User: The target is a WXG100 family type VII secretion target from Streptomyces.

Target sequence: MADTIEELIGMRRATDQAHVRVTELREELGPPATEPWSEAQTTTYETAWRAWRDLERDLQEAITQYARNEGLDRNDIEQAMRNAR

Starting minibinder: SDLLEKIKKVLEKAEKLLKENPELVSEKVKKNFKKFKNEYEDAEKTGYTDELAIEFLLDRVEEFLADFKKMVKKYKNQ

Predicted starting complex, target first:
Amino acid sequence: MADTIEELIGMRRATDQAHVRVTELREELGPPATEPWSEAQTTTYETAWRAWRDLERDLQEAITQYARNEGLDRNDIEQAMRNAR
Amino acid sequence: SDLLEKIKKVLEKAEKLLKENPELVSEKVKKNFKKFKNEYEDAEKTGYTDELAIEFLLDRVEEFLADFKKMVKKYKNQ
Repeated sequence: MADTIEELIGMRRATDQAHVRVTELREELGPPATEPWSEAQTTTYETAWRAWRDLERDLQEAITQYARNEGLDRNDIEQAMRNAR
Repeated sequence: SDLLEKIKKVLEKAEKLLKENPELVSEKVKKNFKKFKNEYEDAEKTGYTDELAIEFLLDRVEEFLADFKKMVKKYKNQ
């Protein structure tokens, strides 16, 4: 569980990296209207997509738990994460 | 339930756009659209037990619609 803003920023970076992986796979697979994806391609994409969605959920839960533990407003934490870049 | 309704609306928009632009509807486009309709119908019939799977279907049908819209825009700009 994240104990500091720095740990939350690290989780956000991991989530963003997973999202980039999803985007890269989508670009590799090509537009779905012109080319149906194979079952193997769809499975590969879904695996990466689910990994990203899981990290996003873990991040949101960590922010919520941090806010609870510190007695802070969630919005203030999200702003601090944005400001720390 | 709400995700299934959203998927239905996206598929309805896609179907309308396909009917309006038959000259752009290759056999691959037809096959892929039919596959998404079948996946939606299966999900609706059985109910969803894996919300992430339904979100994944929505992601793919939204991308299909967006891609076909780009094809239509490109065709009309000729």

Advisor: All structures and binding effects here come from computation, not measurement.

User: What do the binder mutations K28M and D67L do?

Advisor: K28 forms a salt bridge with target E35 and rests against P36, while D67 lies along the target's P31–A33 loop, hydrogen-bonding to the A33 and T34 backbone. Predicted affinity is lower, so the start remains the running best. M28 touches target T34 and P36, and L67 touches P31 and A33, probably too little to replace the lost polar bonds.

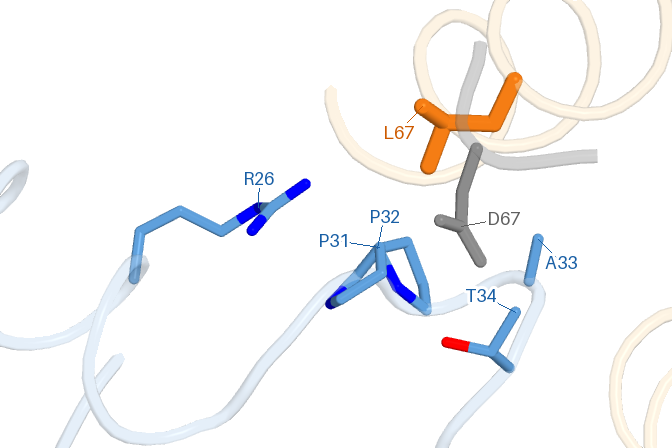
D67L beside target P31–T34, with the old side chain gray, the new one orange and target residues blue. Here and below, any dashes link polar atoms that lie close in one sampled model; some don't hold up in repeat predictions, and the text doesn't count them.

User: What about R60K, in the binder's third helix?

Advisor: R60 lies against target W37. The mutation is predicted to weaken binding greatly, and no reliable pose emerges. Lysine keeps the charge, so arginine's flat guanidinium group, which suits aromatic rings, may be what matters.

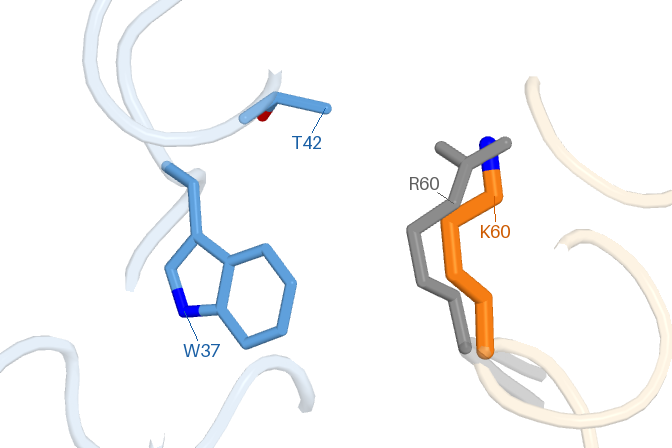
R60K near target W37 and T42.

User: And N32L with L52K?

Advisor: N32, in the second helix, touches target P36 and hydrogen-bonds to the P32 backbone. L52 sits against target W49, R50 and R53. Predicted binding is improved, making this variant the running best. L32 keeps the P36 contact, now joined by binder V29, and K52 pairs with target D54, though near the like-charged R57. Nonpolar packing on proline may help, but neither mutation can be credited alone.

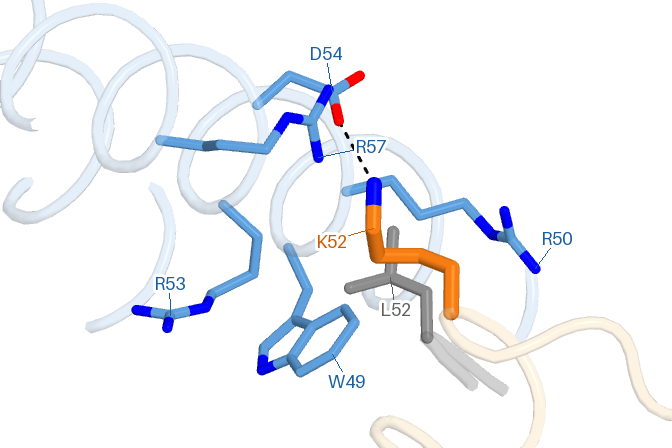
L52K among target W49, R50, R53, D54 and R57.

User: How does L32F with D67S fare?

Advisor: L32 covers target P36, and D67 hydrogen-bonds to A33 and T34. Predicted affinity is far lower, with no dependable pose. Phenylalanine may be too bulky, or serine too short to hold the loop.

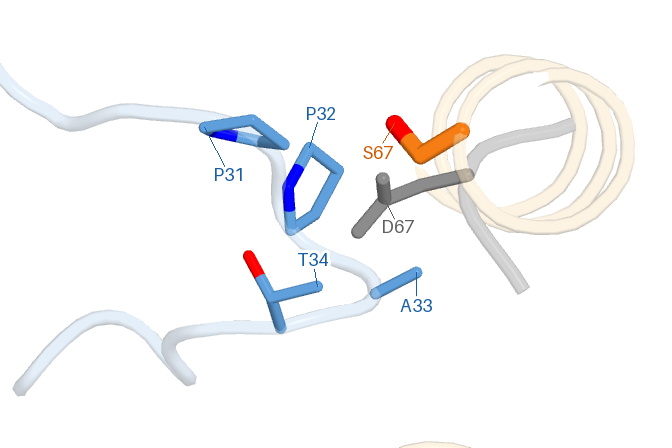
D67S beside target P31–T34.

User: What about K52W and E55F?

Advisor: K52 pairs with target D54, and E55 leans on W49. The combination is predicted to be deleterious. Both new rings meet target Y45 and W49, and W52 also reaches R50 and hydrogen-bonds to E46. However, the binder shifts and its residues 28, 29 and 32 leave target P36, which may outweigh those gains.

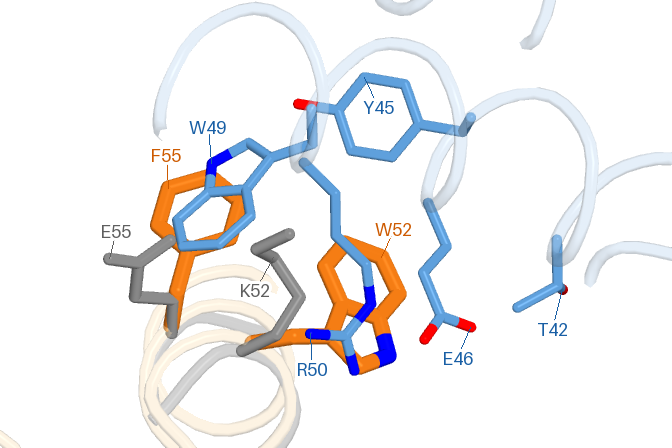
K52W and E55F near target Y45, E46, W49 and R50.

User: And D59R with R60T?

Advisor: D59 hydrogen-bonds to target Y45 and touches W49, while R60 contacts W37 and Y45. Predicted binding is sharply reduced, and the pose is uncertain. Losing R60 could explain this, although R59 also brings positive charge near the target's arginines.

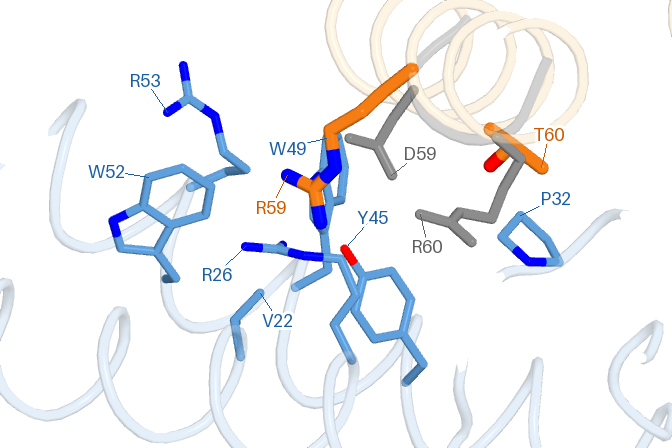
D59R and R60T near target R26, Y45, W49 and R53.

User: What happens with F56L and R60V?

Advisor: F56 nestles among target T42, Y45, E46 and W49, with R60 alongside on W37 and Y45. The pair is predicted to be strongly deleterious, leaving no credible pose. Smaller side chains probably cover this aromatic surface poorly, but with R60 also gone, the role of F56 stays unclear.

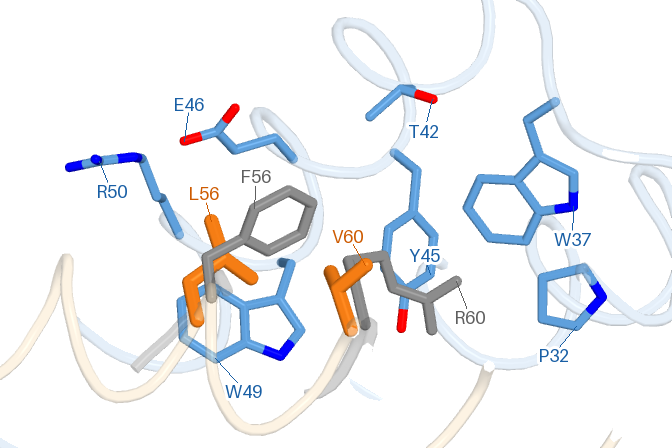
F56L and R60V facing target W37, T42, Y45 and W49.

User: What about K52W with A53E?

Advisor: K52 has its salt bridge to target D54, and A53 only grazes R50. Predicted affinity is much lower. With no trustworthy pose, contacts cannot explain why, though two larger neighbors might crowd the interface.

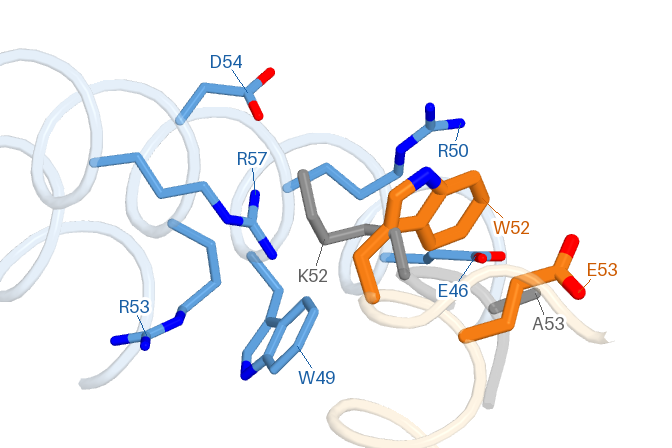
K52W and A53E near target W49, R50, R53 and D54.

User: And D59L alone?

Advisor: D59 hydrogen-bonds to target Y45 and contacts W49. This mutation is predicted to strengthen binding and joins the running best. L59 packs against both rings, and binder E55 regains a salt bridge with target R53. A nonpolar side chain probably suits these aromatics better than a partly buried charge, even at the cost of a hydrogen bond.

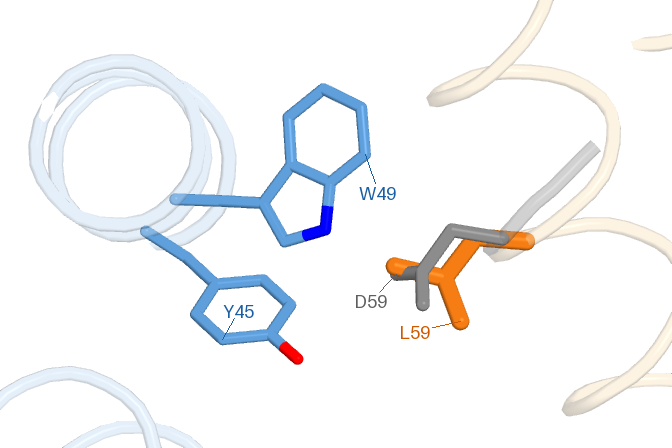
D59L against target Y45 and W49.

User: How about D67S with F68W?

Advisor: D67 hydrogen-bonds to target A33 and T34, and F68 touches A33. Predicted binding is reduced, so neither is kept. W68 bonds to the target's A33 backbone, but S67 merely brushes the loop. One new bond apparently cannot replace the aspartate's network.

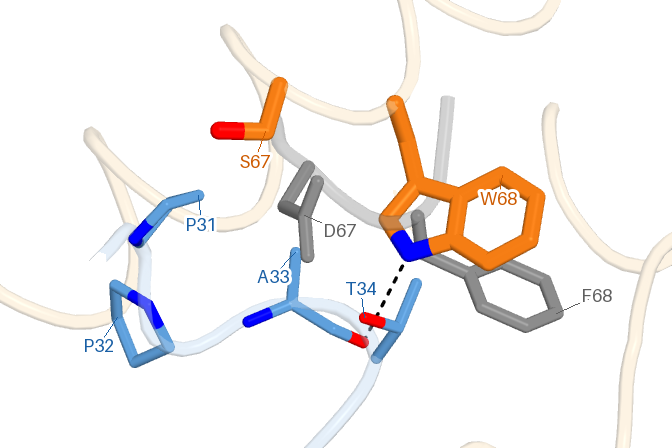
D67S and F68W beside target P31–T34.

User: What do L32A and R60M do?

Advisor: L32 rests on target P36, and R60 on W37 and T42. Predicted affinity is far lower, without a convincing pose. Alanine offers less packing surface and methionine lacks the guanidinium group, so either could be responsible.

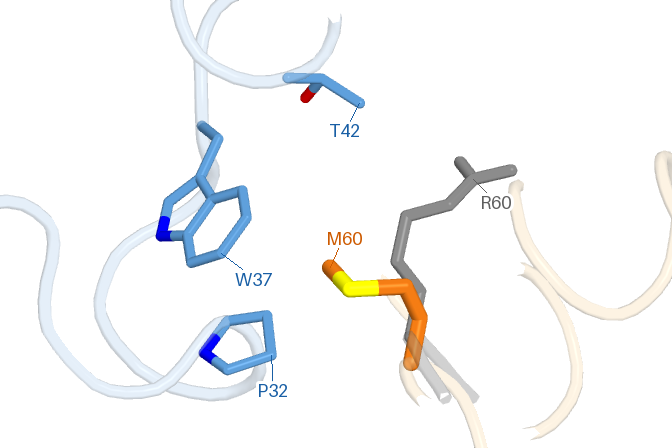
R60M near target P32, W37 and T42.

User: And L32K by itself?

Advisor: L32's partner is target P36. The change is predicted to weaken binding severely, and the binder cannot be placed reliably. A long, charged side chain probably fits poorly against this proline, where leucine and neutral asparagine both sit.

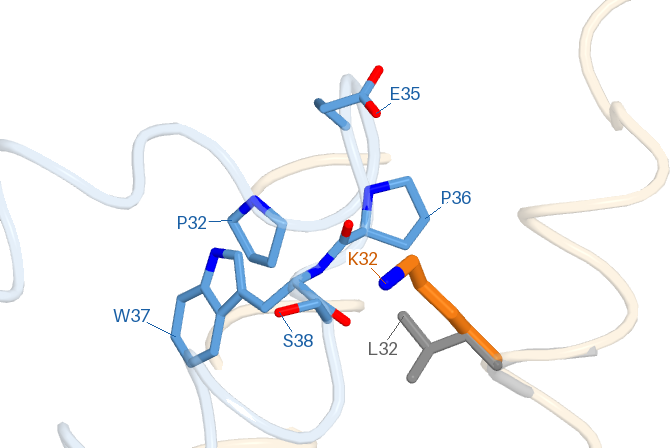
L32K near target E35, P36 and W37.

User: What about K52L with A53T?

Advisor: K52 touches target R50 and pairs with D54, close to R57, while A53 hardly reaches R50. Predicted affinity is higher, and this becomes the running best. The restored L52 packs against target W49, R50 and R53, and T53 hydrogen-bonds to R50. That bond, the packing or relief of charge repulsion could each contribute. The reversal also suggests, without proving, that N32L drove the earlier gain.

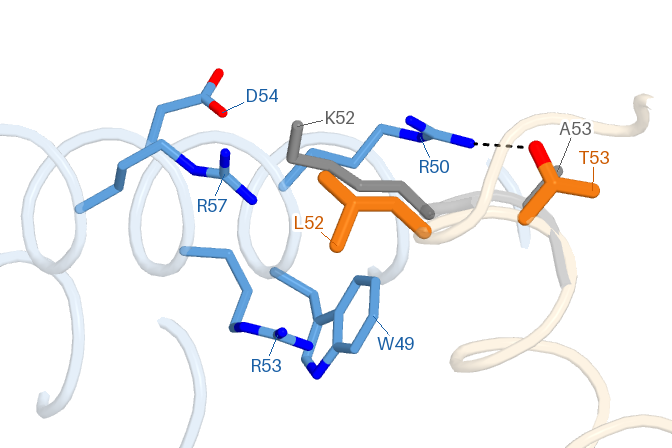
K52L and A53T near target W49, R50, R53, D54 and R57.

User: How does E63M fare?

Advisor: E63 forms a salt bridge with target R26. The mutation is predicted to be deleterious and is dropped. M63 touches target R26, P32 and W37, but the charge pair is gone and binder R60 loses W37. Either loss may outweigh the added packing.

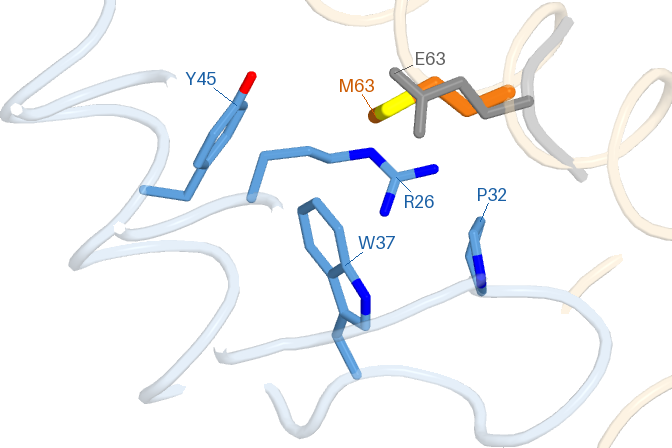
E63M among target R26, P32, W37 and Y45.

User: And E63K with D67N?

Advisor: E63 pairs with target R26, and D67 grips the loop at A33 and T34. Predicted binding is greatly reduced. The binder adopts another pose, in which neither new residue keeps a stable target contact. Lysine would be expected to repel target R26, and asparagine may accept the loop's hydrogen bonds less well.

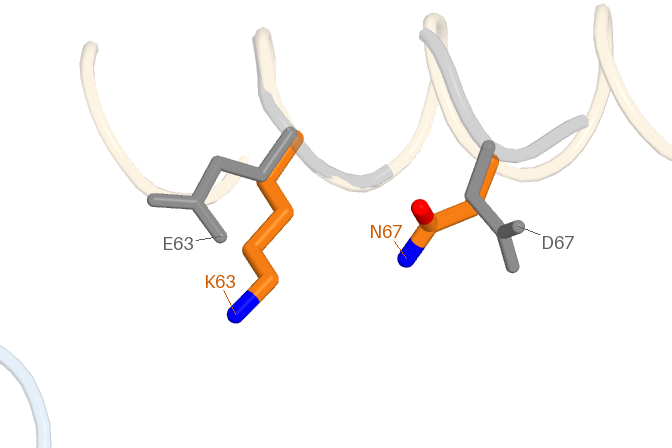
E63K and D67N, with the previous binder laid onto the variant's pose.

User: What about E63M with D67S?

Advisor: These replace the same two acids, which hold target R26 and the P31–T34 loop. Predicted affinity is much lower, and no pose is well supported. Since E63M alone costs less, D67S appears to add a penalty of its own.

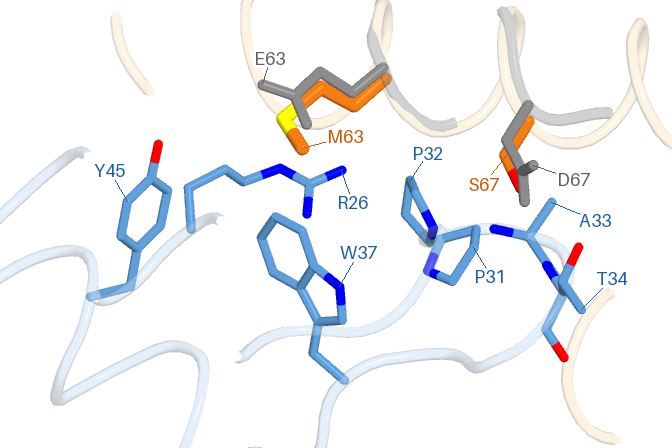
E63M and D67S near target R26 and P31–T34.

User: And E55R with E63R?

Advisor: E55 touches target W49 and pairs with R53, while E63 pairs with R26. The variant is predicted to be highly deleterious, with its pose unresolved. Both mutations would set arginine against arginine, so repulsion is a likely cause.

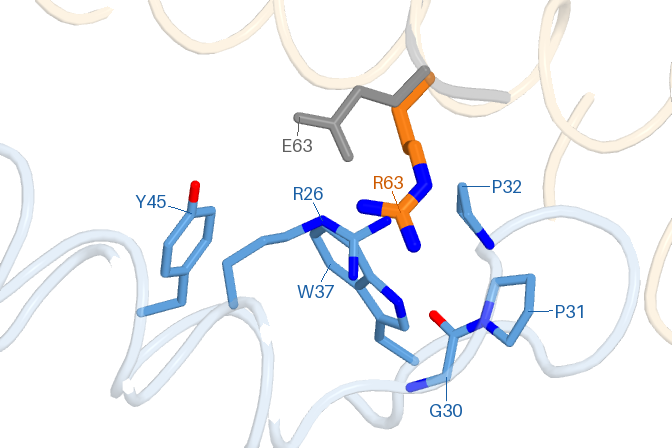
E63R near target R26, P32 and W37.

User: What do L52V and E55N do?

Advisor: L52 lies against target W49, R50 and R53, and E55 contacts W49 and R53. They are predicted to weaken binding and are not adopted. The binder slides, bringing V52 to target E56, R57 and Q60, while N55 finds no lasting partner. Binder D50 and T53 lose target R50, and L32 leaves P36. The shorter side chains may no longer hold the helix in register.

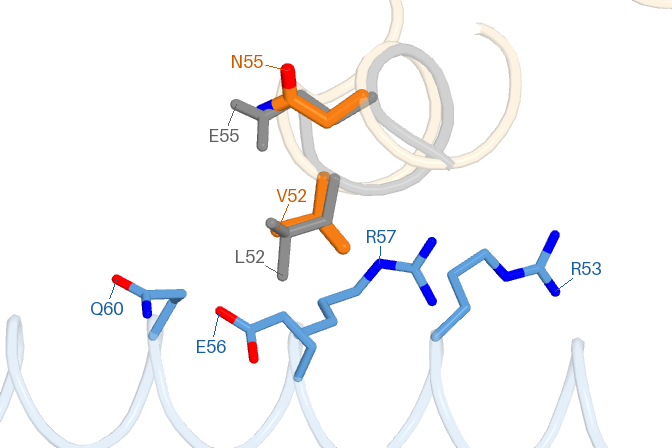
L52V and E55N near target R53, E56, R57 and Q60.

User: Which design is best overall?

Advisor: The one carrying N32L, A53T and D59L, with position 52 back at leucine. Its predicted binding is greatly improved over the start, and its interface is modelled with confidence.

Final sequence: SDLLEKIKKVLEKAEKLLKENPELVSEKVKKLFKKFKNEYEDAEKTGYTDELTIEFLLLRVEEFLADFKKMVKKYKNQ

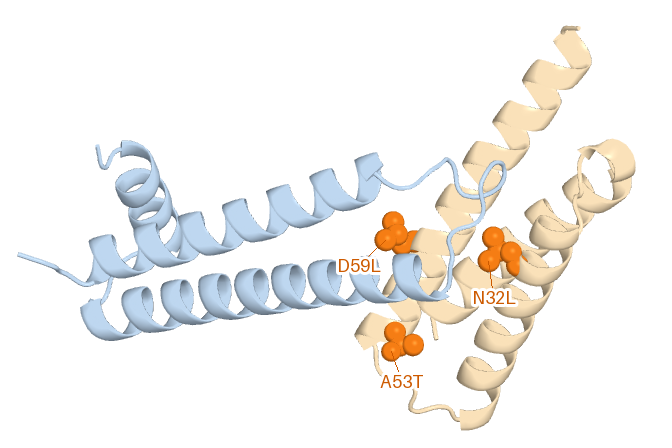
The final complex, with the target pale blue, the binder pale orange and side chains that differ from the start as orange spheres.

User: What does this target want from a binder?

Advisor: The predictions favor a nonpolar center flanked by acids. Binder L52, F56 and L59 cover the target's Y45 and W49 patch, R60 lies on target W37, and L32 rests on target P36. Single mutations support leucine over aspartate at 59, arginine over lysine at 60, leucine over lysine at 32, and glutamate over methionine at 63.

Around that center, binder D50, E55 and E63 pair with target R50, R53 and R26, respectively, and binder T53 hydrogen-bonds to target R50. Binder D67 holds the target's A33 and T34 backbone, with F64, F68 and M71 packing alongside. An aspartate seems preferred at 67, although it is only ever changed alongside another position.

The predictions argue against replacing R60, placing positive charges opposite the target's arginines, putting bulky tryptophan at 52, or trading the polar bonds at 63 and 67 for nonpolar contact.